# Shaping a minibinder against a phage XkdN-like protein

The surface this minibinder covered on its target, a phage XkdN-like protein, ran across helices and neighbouring loops, mixing hydrophobic side chains with charged ones. The 74-residue binder faced it mainly with its third and fourth helices.

Target sequence: MKNITVEMLLENSKKIEKKDTVKVKVEELNGAVLELEVLNRMEILDILSSNSTDKDSELIYTAGKIFKDEKLITKLGCQMNPIEVVPKVLSQSTIVNISELLMKKAGWNEKFTVEEVVEEIKN

Starting binder: SQERKEELRSFVRRLSREEQQELLQALIEEFVEGGSTDPFLLELFKAVVYVMVKEGTEFSSETQEAIIEILKRN

The two are predicted to dock like this:
């Protein structure tokens, strides 16, 4: 077991600043690749706890930069509620499947990553 | 209201971890088995989940699925 070093902290800081992404092949778009940001547990919870009427689409909109494209939003007439772009371009089954993937990637079932080592090892 | 959310979260934070778990399970039972639509219980449920997630609580797969279903349904 190693003590924490400055080098470890600096390297981990770079990992924290970098957003993880996931790429999904979308069958209804002939296997085209959709790149999505991996949302953390708090981001998922904020959306699920909101009063949104379409939480699956909101998860996908939040994770996907392509859905925030102003030209796309304008072409589909979604300026008043941009989240509506998602159900206008993806089937409901695809939306549900992608939202389930996003919730799975957020690590709701993650194990403990911190141990109390120092307090239990006394001299 | 945001004030209401913070009051409920503060109440939940004062509970022990064991009390938080017992409250969560009781609320899940009220929504899943009891079919509750009580908006106060929903806000309390959201506060319990928020605090427990913020504190890094691990949920079983069954508990996670129940939380997601309740939040998506409401």
């Amino acid at each position: 077991m190693k003590n924490i070093t400055v080098e470890m902290l600096l390297e981990n800081s770079k990992k924290i600043e970098k957003k993880d992404t996931v790429k999904v092949k979308v069958e209804e778009l002939n296997g085209a690749v959709l790149e999505l940001e991996v949302l953390n547990r708090m981001e998922i919870l904020d959306i699920l706890s909101s009063n949104s009427t379409d939480k699956d689409s909101e998860l996908i909109y939040t994770a996907g930069k392509i859905f925030k494209d102003e030209k796309l939003i304008t072409k589909l007439g979604c300026q008043m509620n941009p989240i509506e772009v998602v159900p206008k371009v993806l089937s409901q089954s695809t939306i549900v499947n992608i939202s389930e993937l996003l919730m799975k990637k957020a690590g709701w079932n993650e194990k403990f990553t911190v141990e109390e080592v120092v307090e239990e090892i006394k001299n | 209201s945001q004030e209401r959310k913070e009051e409920l979260r503060s109440f939940v934070r004062r509970l022990s971890r064991e009390e938080q778990q017992e409250l969560l399970q009781a609320l899940i039972e009220e929504f899943v088995e009891g079919g509750s639509t009580d908006p106060f219980l929903l806000e309390l449920f959201k506060a319990v989940v928020y605090v427990m997630v913020k504190e890094g609580t691990e949920f079983s797969s069954e508990t996670q699925e129940a939380i997601i279903e309740i939040l998506k349904r409401n």

All structures and outcomes here were computed, not measured. Each candidate added substitutions to the baseline, the best binder up to that point.

## 1. V53I/Q64K

V53I/Q64K was computed to be strongly negative for binding. Binder V53 had rested against the target's R41, M42 and L45, and binder Q64 against target W108. The candidate had no reliable pose, so contacts could not show which substitution mattered.

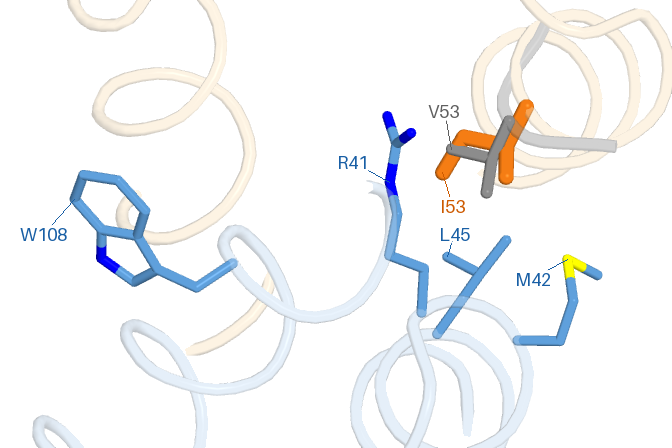
V53I beside target R41, M42, L45 and W108, with the old side chain gray, the new one orange and target residues blue. Here and below, any dashes link polar atoms that lie close in one sampled model; the discussion ignores those that don't recur across predictions.

## 2. S61A/E65R

With S61A/E65R, the binder was predicted to bind more strongly, and it became the baseline. Neither helix 4 position had held a steady contact, and afterwards A61 only grazed target E110. Elsewhere, binder Q64 gained a hydrogen bond to the target's W108 backbone, while V53 lost one to target R41 and F59 left W108. Any benefit may have been indirect.

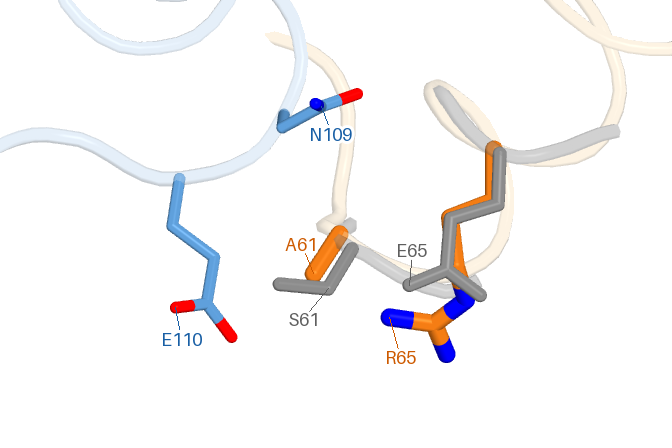
S61A/E65R with target N109 and E110.

## 3. Q64D

Q64D outperformed the baseline in the predictions and was carried forward. The glutamine had hydrogen-bonded to the target backbone at G107, W108 and N109. Aspartate kept the N109 bond, lay against W108 and N109, and formed a salt bridge with target R41. That charge pairing probably outweighed the losses, which included binder V53 and T57 contacts with R41.

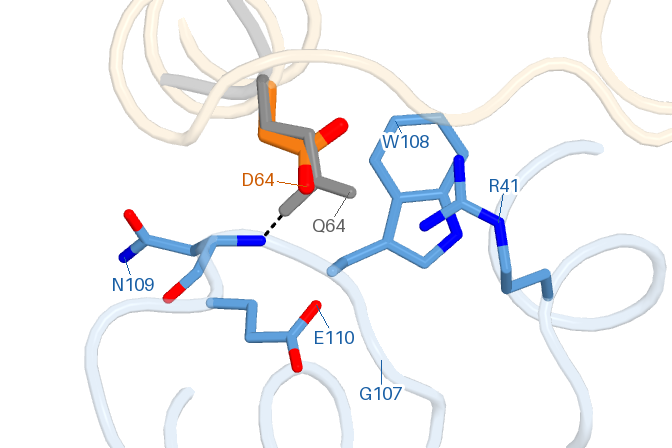
Q64D with target R41 and G107 through E110.

## 4. V53N/I67K

The V53N/I67K variant was expected to bind far less strongly than the baseline. Binder V53 had nestled among target M42, L45 and W108, with I67 also against W108. No dependable pose emerged, but polar side chains would plausibly suit this hydrophobic patch poorly.

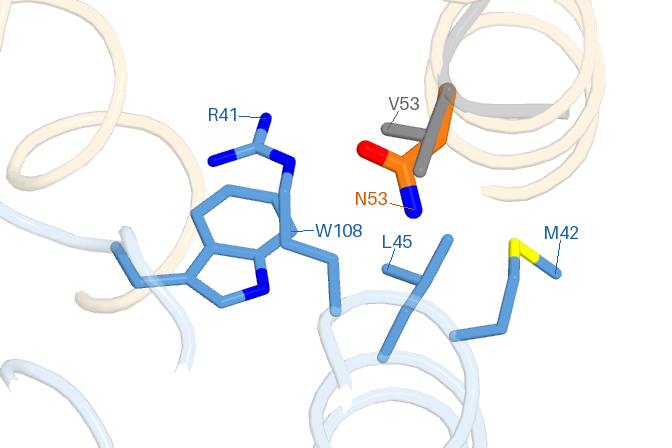
V53N, laid onto the earlier design's pose, with target R41, M42, L45 and W108.

## 5. K46V/K72R

K46V/K72R hurt predicted binding badly. Binder R72 kept the lysine's contact with target L48 and salt bridge to D56, and also reached S99, E100 and M103. Valine at 46, however, could not make the lysine's hydrogen bond to the target's S49 backbone, and binder V53 slipped off L45. Those losses may have outweighed the added contacts.

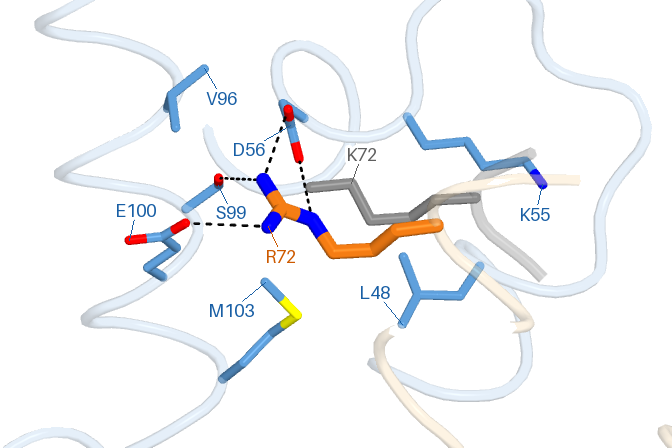
K72R with target residues including L48, D56, S99, E100 and M103.

## 6. K46R/V53I

After K46R/V53I, the modelled interface was much less stable. Arginine preserved the charge at binder position 46 but lost the hydrogen bond to target S49 and sat near the positive target K55. I53 touched target M42 and W108 but no longer L45. Either conservative substitution could have spoiled the fit.

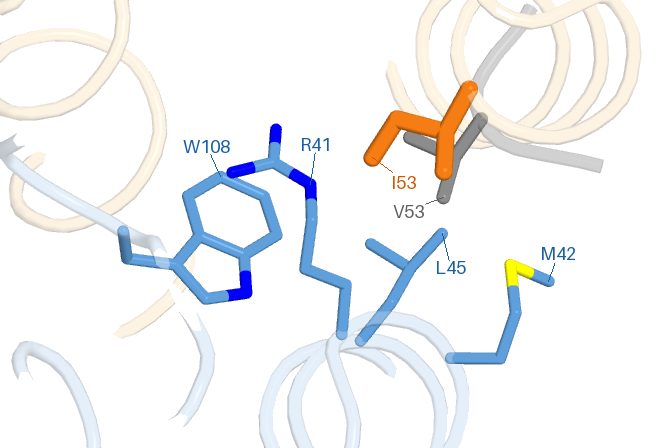
V53I with target R41, M42, L45 and W108.

## 7. Y50H/K54E/F59L

Y50H/K54E/F59L was computed as positive for binding, and all three joined the baseline. Binder H50 leaned on target M42 as the tyrosine had, while positions 54 and 59 still only brushed target M42 and R41, respectively. Binder V53 regained contact with R41, but so small a shift left the improvement largely unexplained.

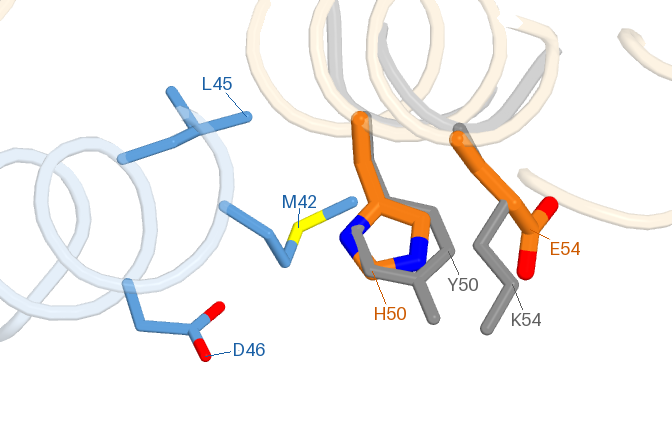
Y50H/K54E with target M42, L45 and D46.

## 8. E54I

The E54I binder was predicted to bind more weakly than the baseline. Isoleucine settled against target M42, which glutamate had hardly reached, and binder I68 picked up target L48. These gains did not explain the decline, though losing a negative charge might have mattered.

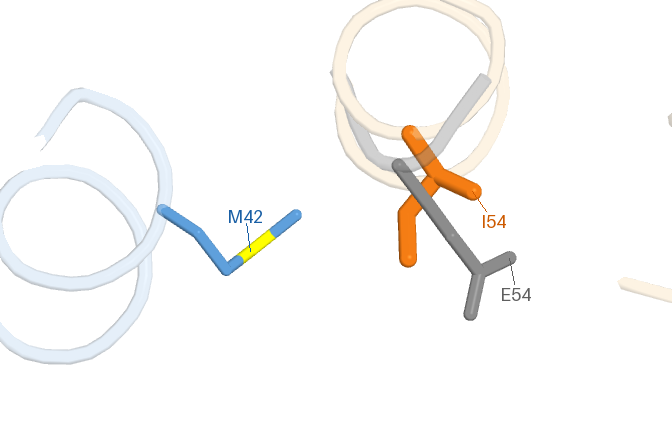
E54I with target M42.

## 9. K72N

K72N underperformed the baseline in the modelling. The binder's lysine had lain along target L48 and paired with D56, whereas the short, neutral asparagine only skimmed L48 and K55. This single substitution suggested that the position benefited from reach and positive charge.

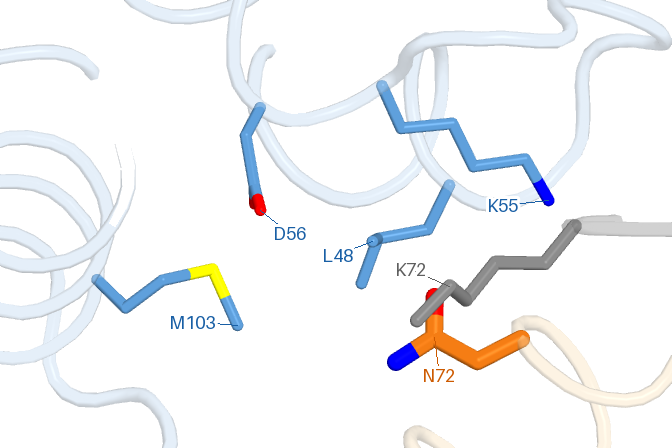
K72N with target L48, K55, D56 and M103.

## 10. R14S/V49A/R65K

The R14S/V49A/R65K variant was expected to bind about as strongly as the baseline, which stayed in place. Binder position 14, on helix 1, had no steady target contact either way. A49 still touched target L45, and position 65 traded target N109 for K111.

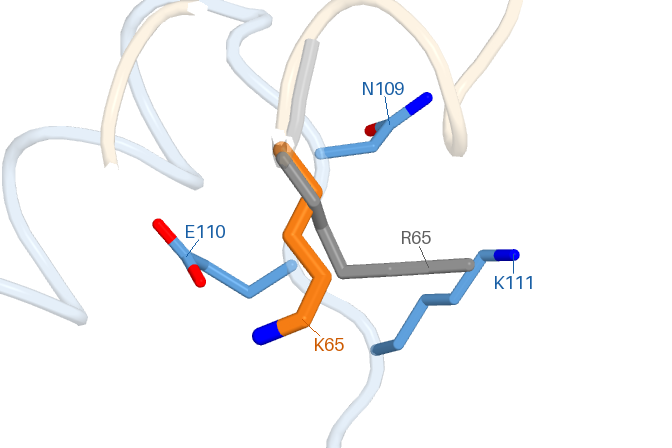
R65K with target N109, E110 and K111.

## 11. R65Q

R65Q neither helped nor hurt predicted binding appreciably, and was not kept. Glutamine retained the arginine's contact with target N109 and added a hydrogen bond to it. Binder position 65 apparently did not need a positive charge.

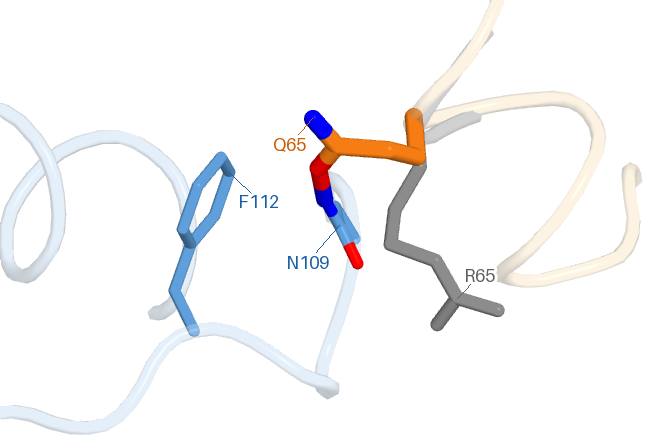
R65Q with target N109 and F112.

## 12. K46L/A61Q

The predicted interface after K46L/A61Q was far less stable. Leucine gave up the hydrogen bond to target S49 and scarcely reached that residue, while binder position 61 moved from target N109 to E110. The lost bond echoed earlier substitutions at 46, though the bulkier Q61 could also have contributed.

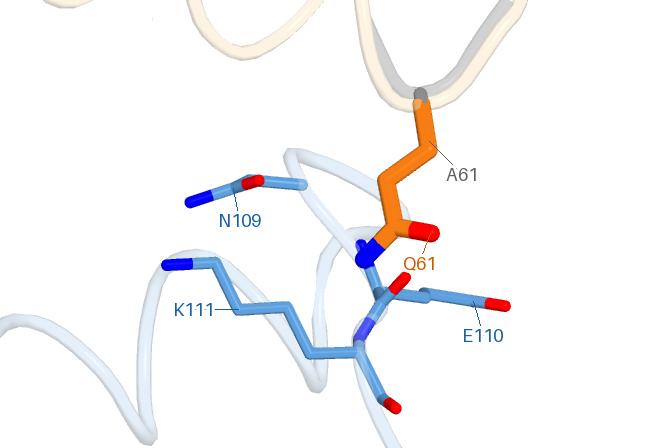
A61Q with target N109, E110 and K111.

## 13. V53T/E54K/L59D

Computed against the baseline, V53T/E54K/L59D was sharply negative for binding. Threonine kept the valine's contacts with target R41, M42 and L45 but lost W108. Binder K54 rested on M42, and D59 remained at the fringe of R41. A hydroxyl in the hydrophobic patch was one possible cause, and the charge reversal at 54 another.

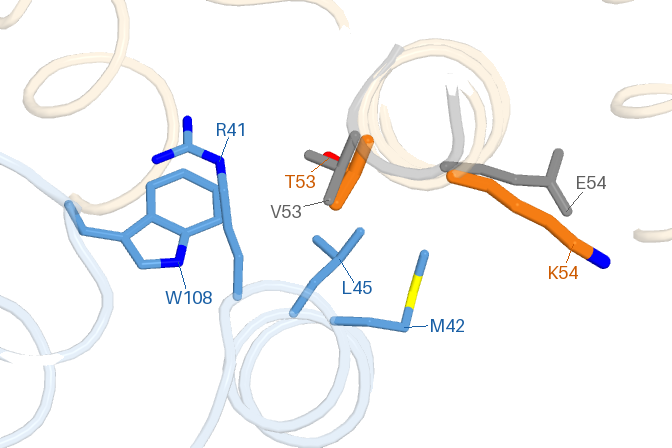
V53T/E54K with target R41, M42, L45 and W108.

## 14. T57A/D64N/L71V

With T57A/D64N/L71V, the binder was predicted to bind much more weakly. Binder position 57 still lacked a steady contact, and V71 preserved the leucine's contact with target L48 and backbone hydrogen bond to K55. N64 reduced the salt bridge with target R41 to a hydrogen bond and let go of N109, making it the likeliest cause.

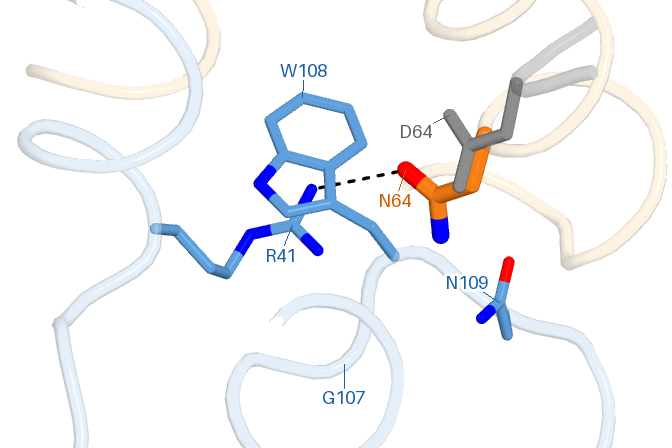
D64N with target R41, G107, W108 and N109.

## 15. K46F/E58K/A61V

K46F/E58K/A61V fell far short of the baseline in the predictions. Phenylalanine touched target S49 but could not replace the lysine's hydrogen bond. Binder K58, in the loop, met target F112, while V61 had only a glancing contact with N109, where alanine had fitted. The changes at 46 and 61 were both plausible costs.

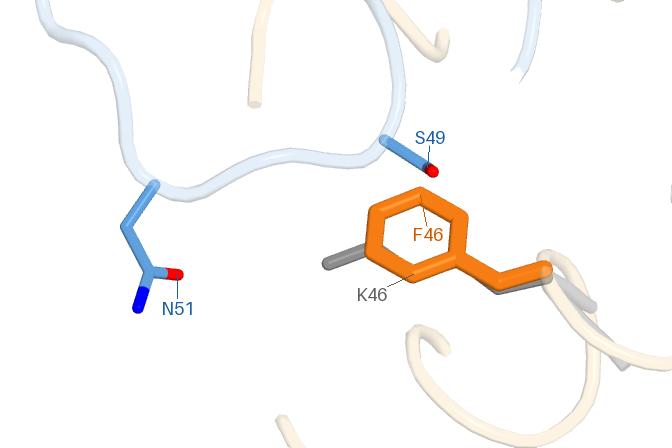
K46F with target S49 and N51.

## 16. E58D/I67L

The E58D/I67L variant was modelled as binding far less strongly. Binder position 58 still just grazed target K111, L67 lay against target W108 as isoleucine had, and binder K72 gained target M103. The contacts offered no explanation for the drop.

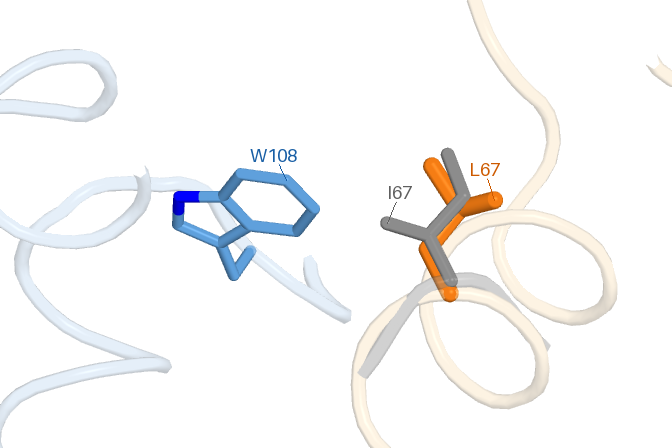
I67L with target W108.

## 17. D64K/E69R

D64K/E69R severely hurt predicted binding. Binder position 69 made no steady contact before or after. K64 stayed against target W108 and hydrogen-bonded to the G107 backbone, but lost N109 and put a positive charge beside R41. Repulsion had probably replaced the salt bridge.

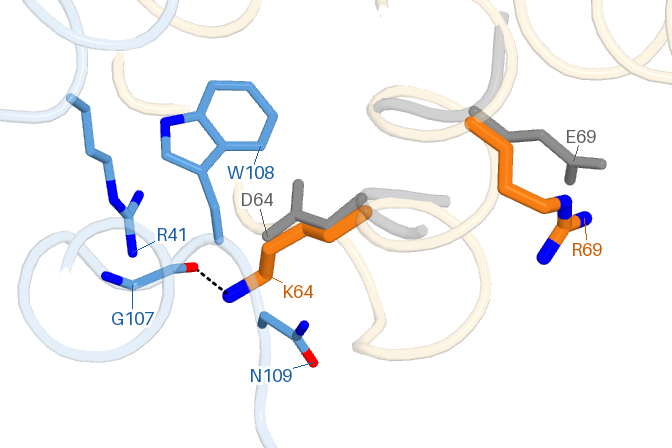
D64K/E69R with target R41, G107, W108 and N109.

## The final design and what the target favored

Candidate 7 was the best overall, carrying Y50H/K54E/F59L/S61A/Q64D/E65R. It had a confidently modelled interface and was predicted to bind far better than the starting design.

Final binder: SQERKEELRSFVRRLSREEQQELLQALIEEFVEGGSTDPFLLELFKAVVHVMVEEGTELSAETDRAIIEILKRN

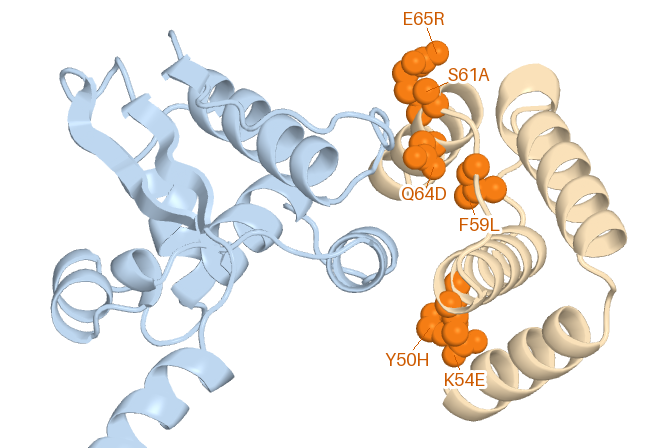
The whole final complex, with the target pale blue, the binder pale orange and side chains that differ from the start as orange spheres.

The predictions favored a hydrophobic centre, with binder V53, I67 and I68 gathered around target W108, V49 and V53 against L45, H50 against M42, and L71 against L48. Every candidate that altered V53 or I67 fared much worse, even with similar side chains, although each carried other substitutions too.

Around that centre, they favored three charged binder residues: an aspartate at 64 paired with target R41, a long positive side chain at 72 reaching target D56, and a lysine at 46 bonded to the target's S49 backbone. Single substitutions supported the first two, while the case for K46 rested on combined ones. Alanine at 61 and glutamate at 54 also looked worth keeping, whereas position 65 accepted arginine, lysine or glutamine.

The main things to avoid, by these predictions, were a positive charge facing target R41, polar side chains at binder 53 or 67, and trading away the hydrogen bond at 46 or the salt bridges at 64 and 72 for extra contacts elsewhere.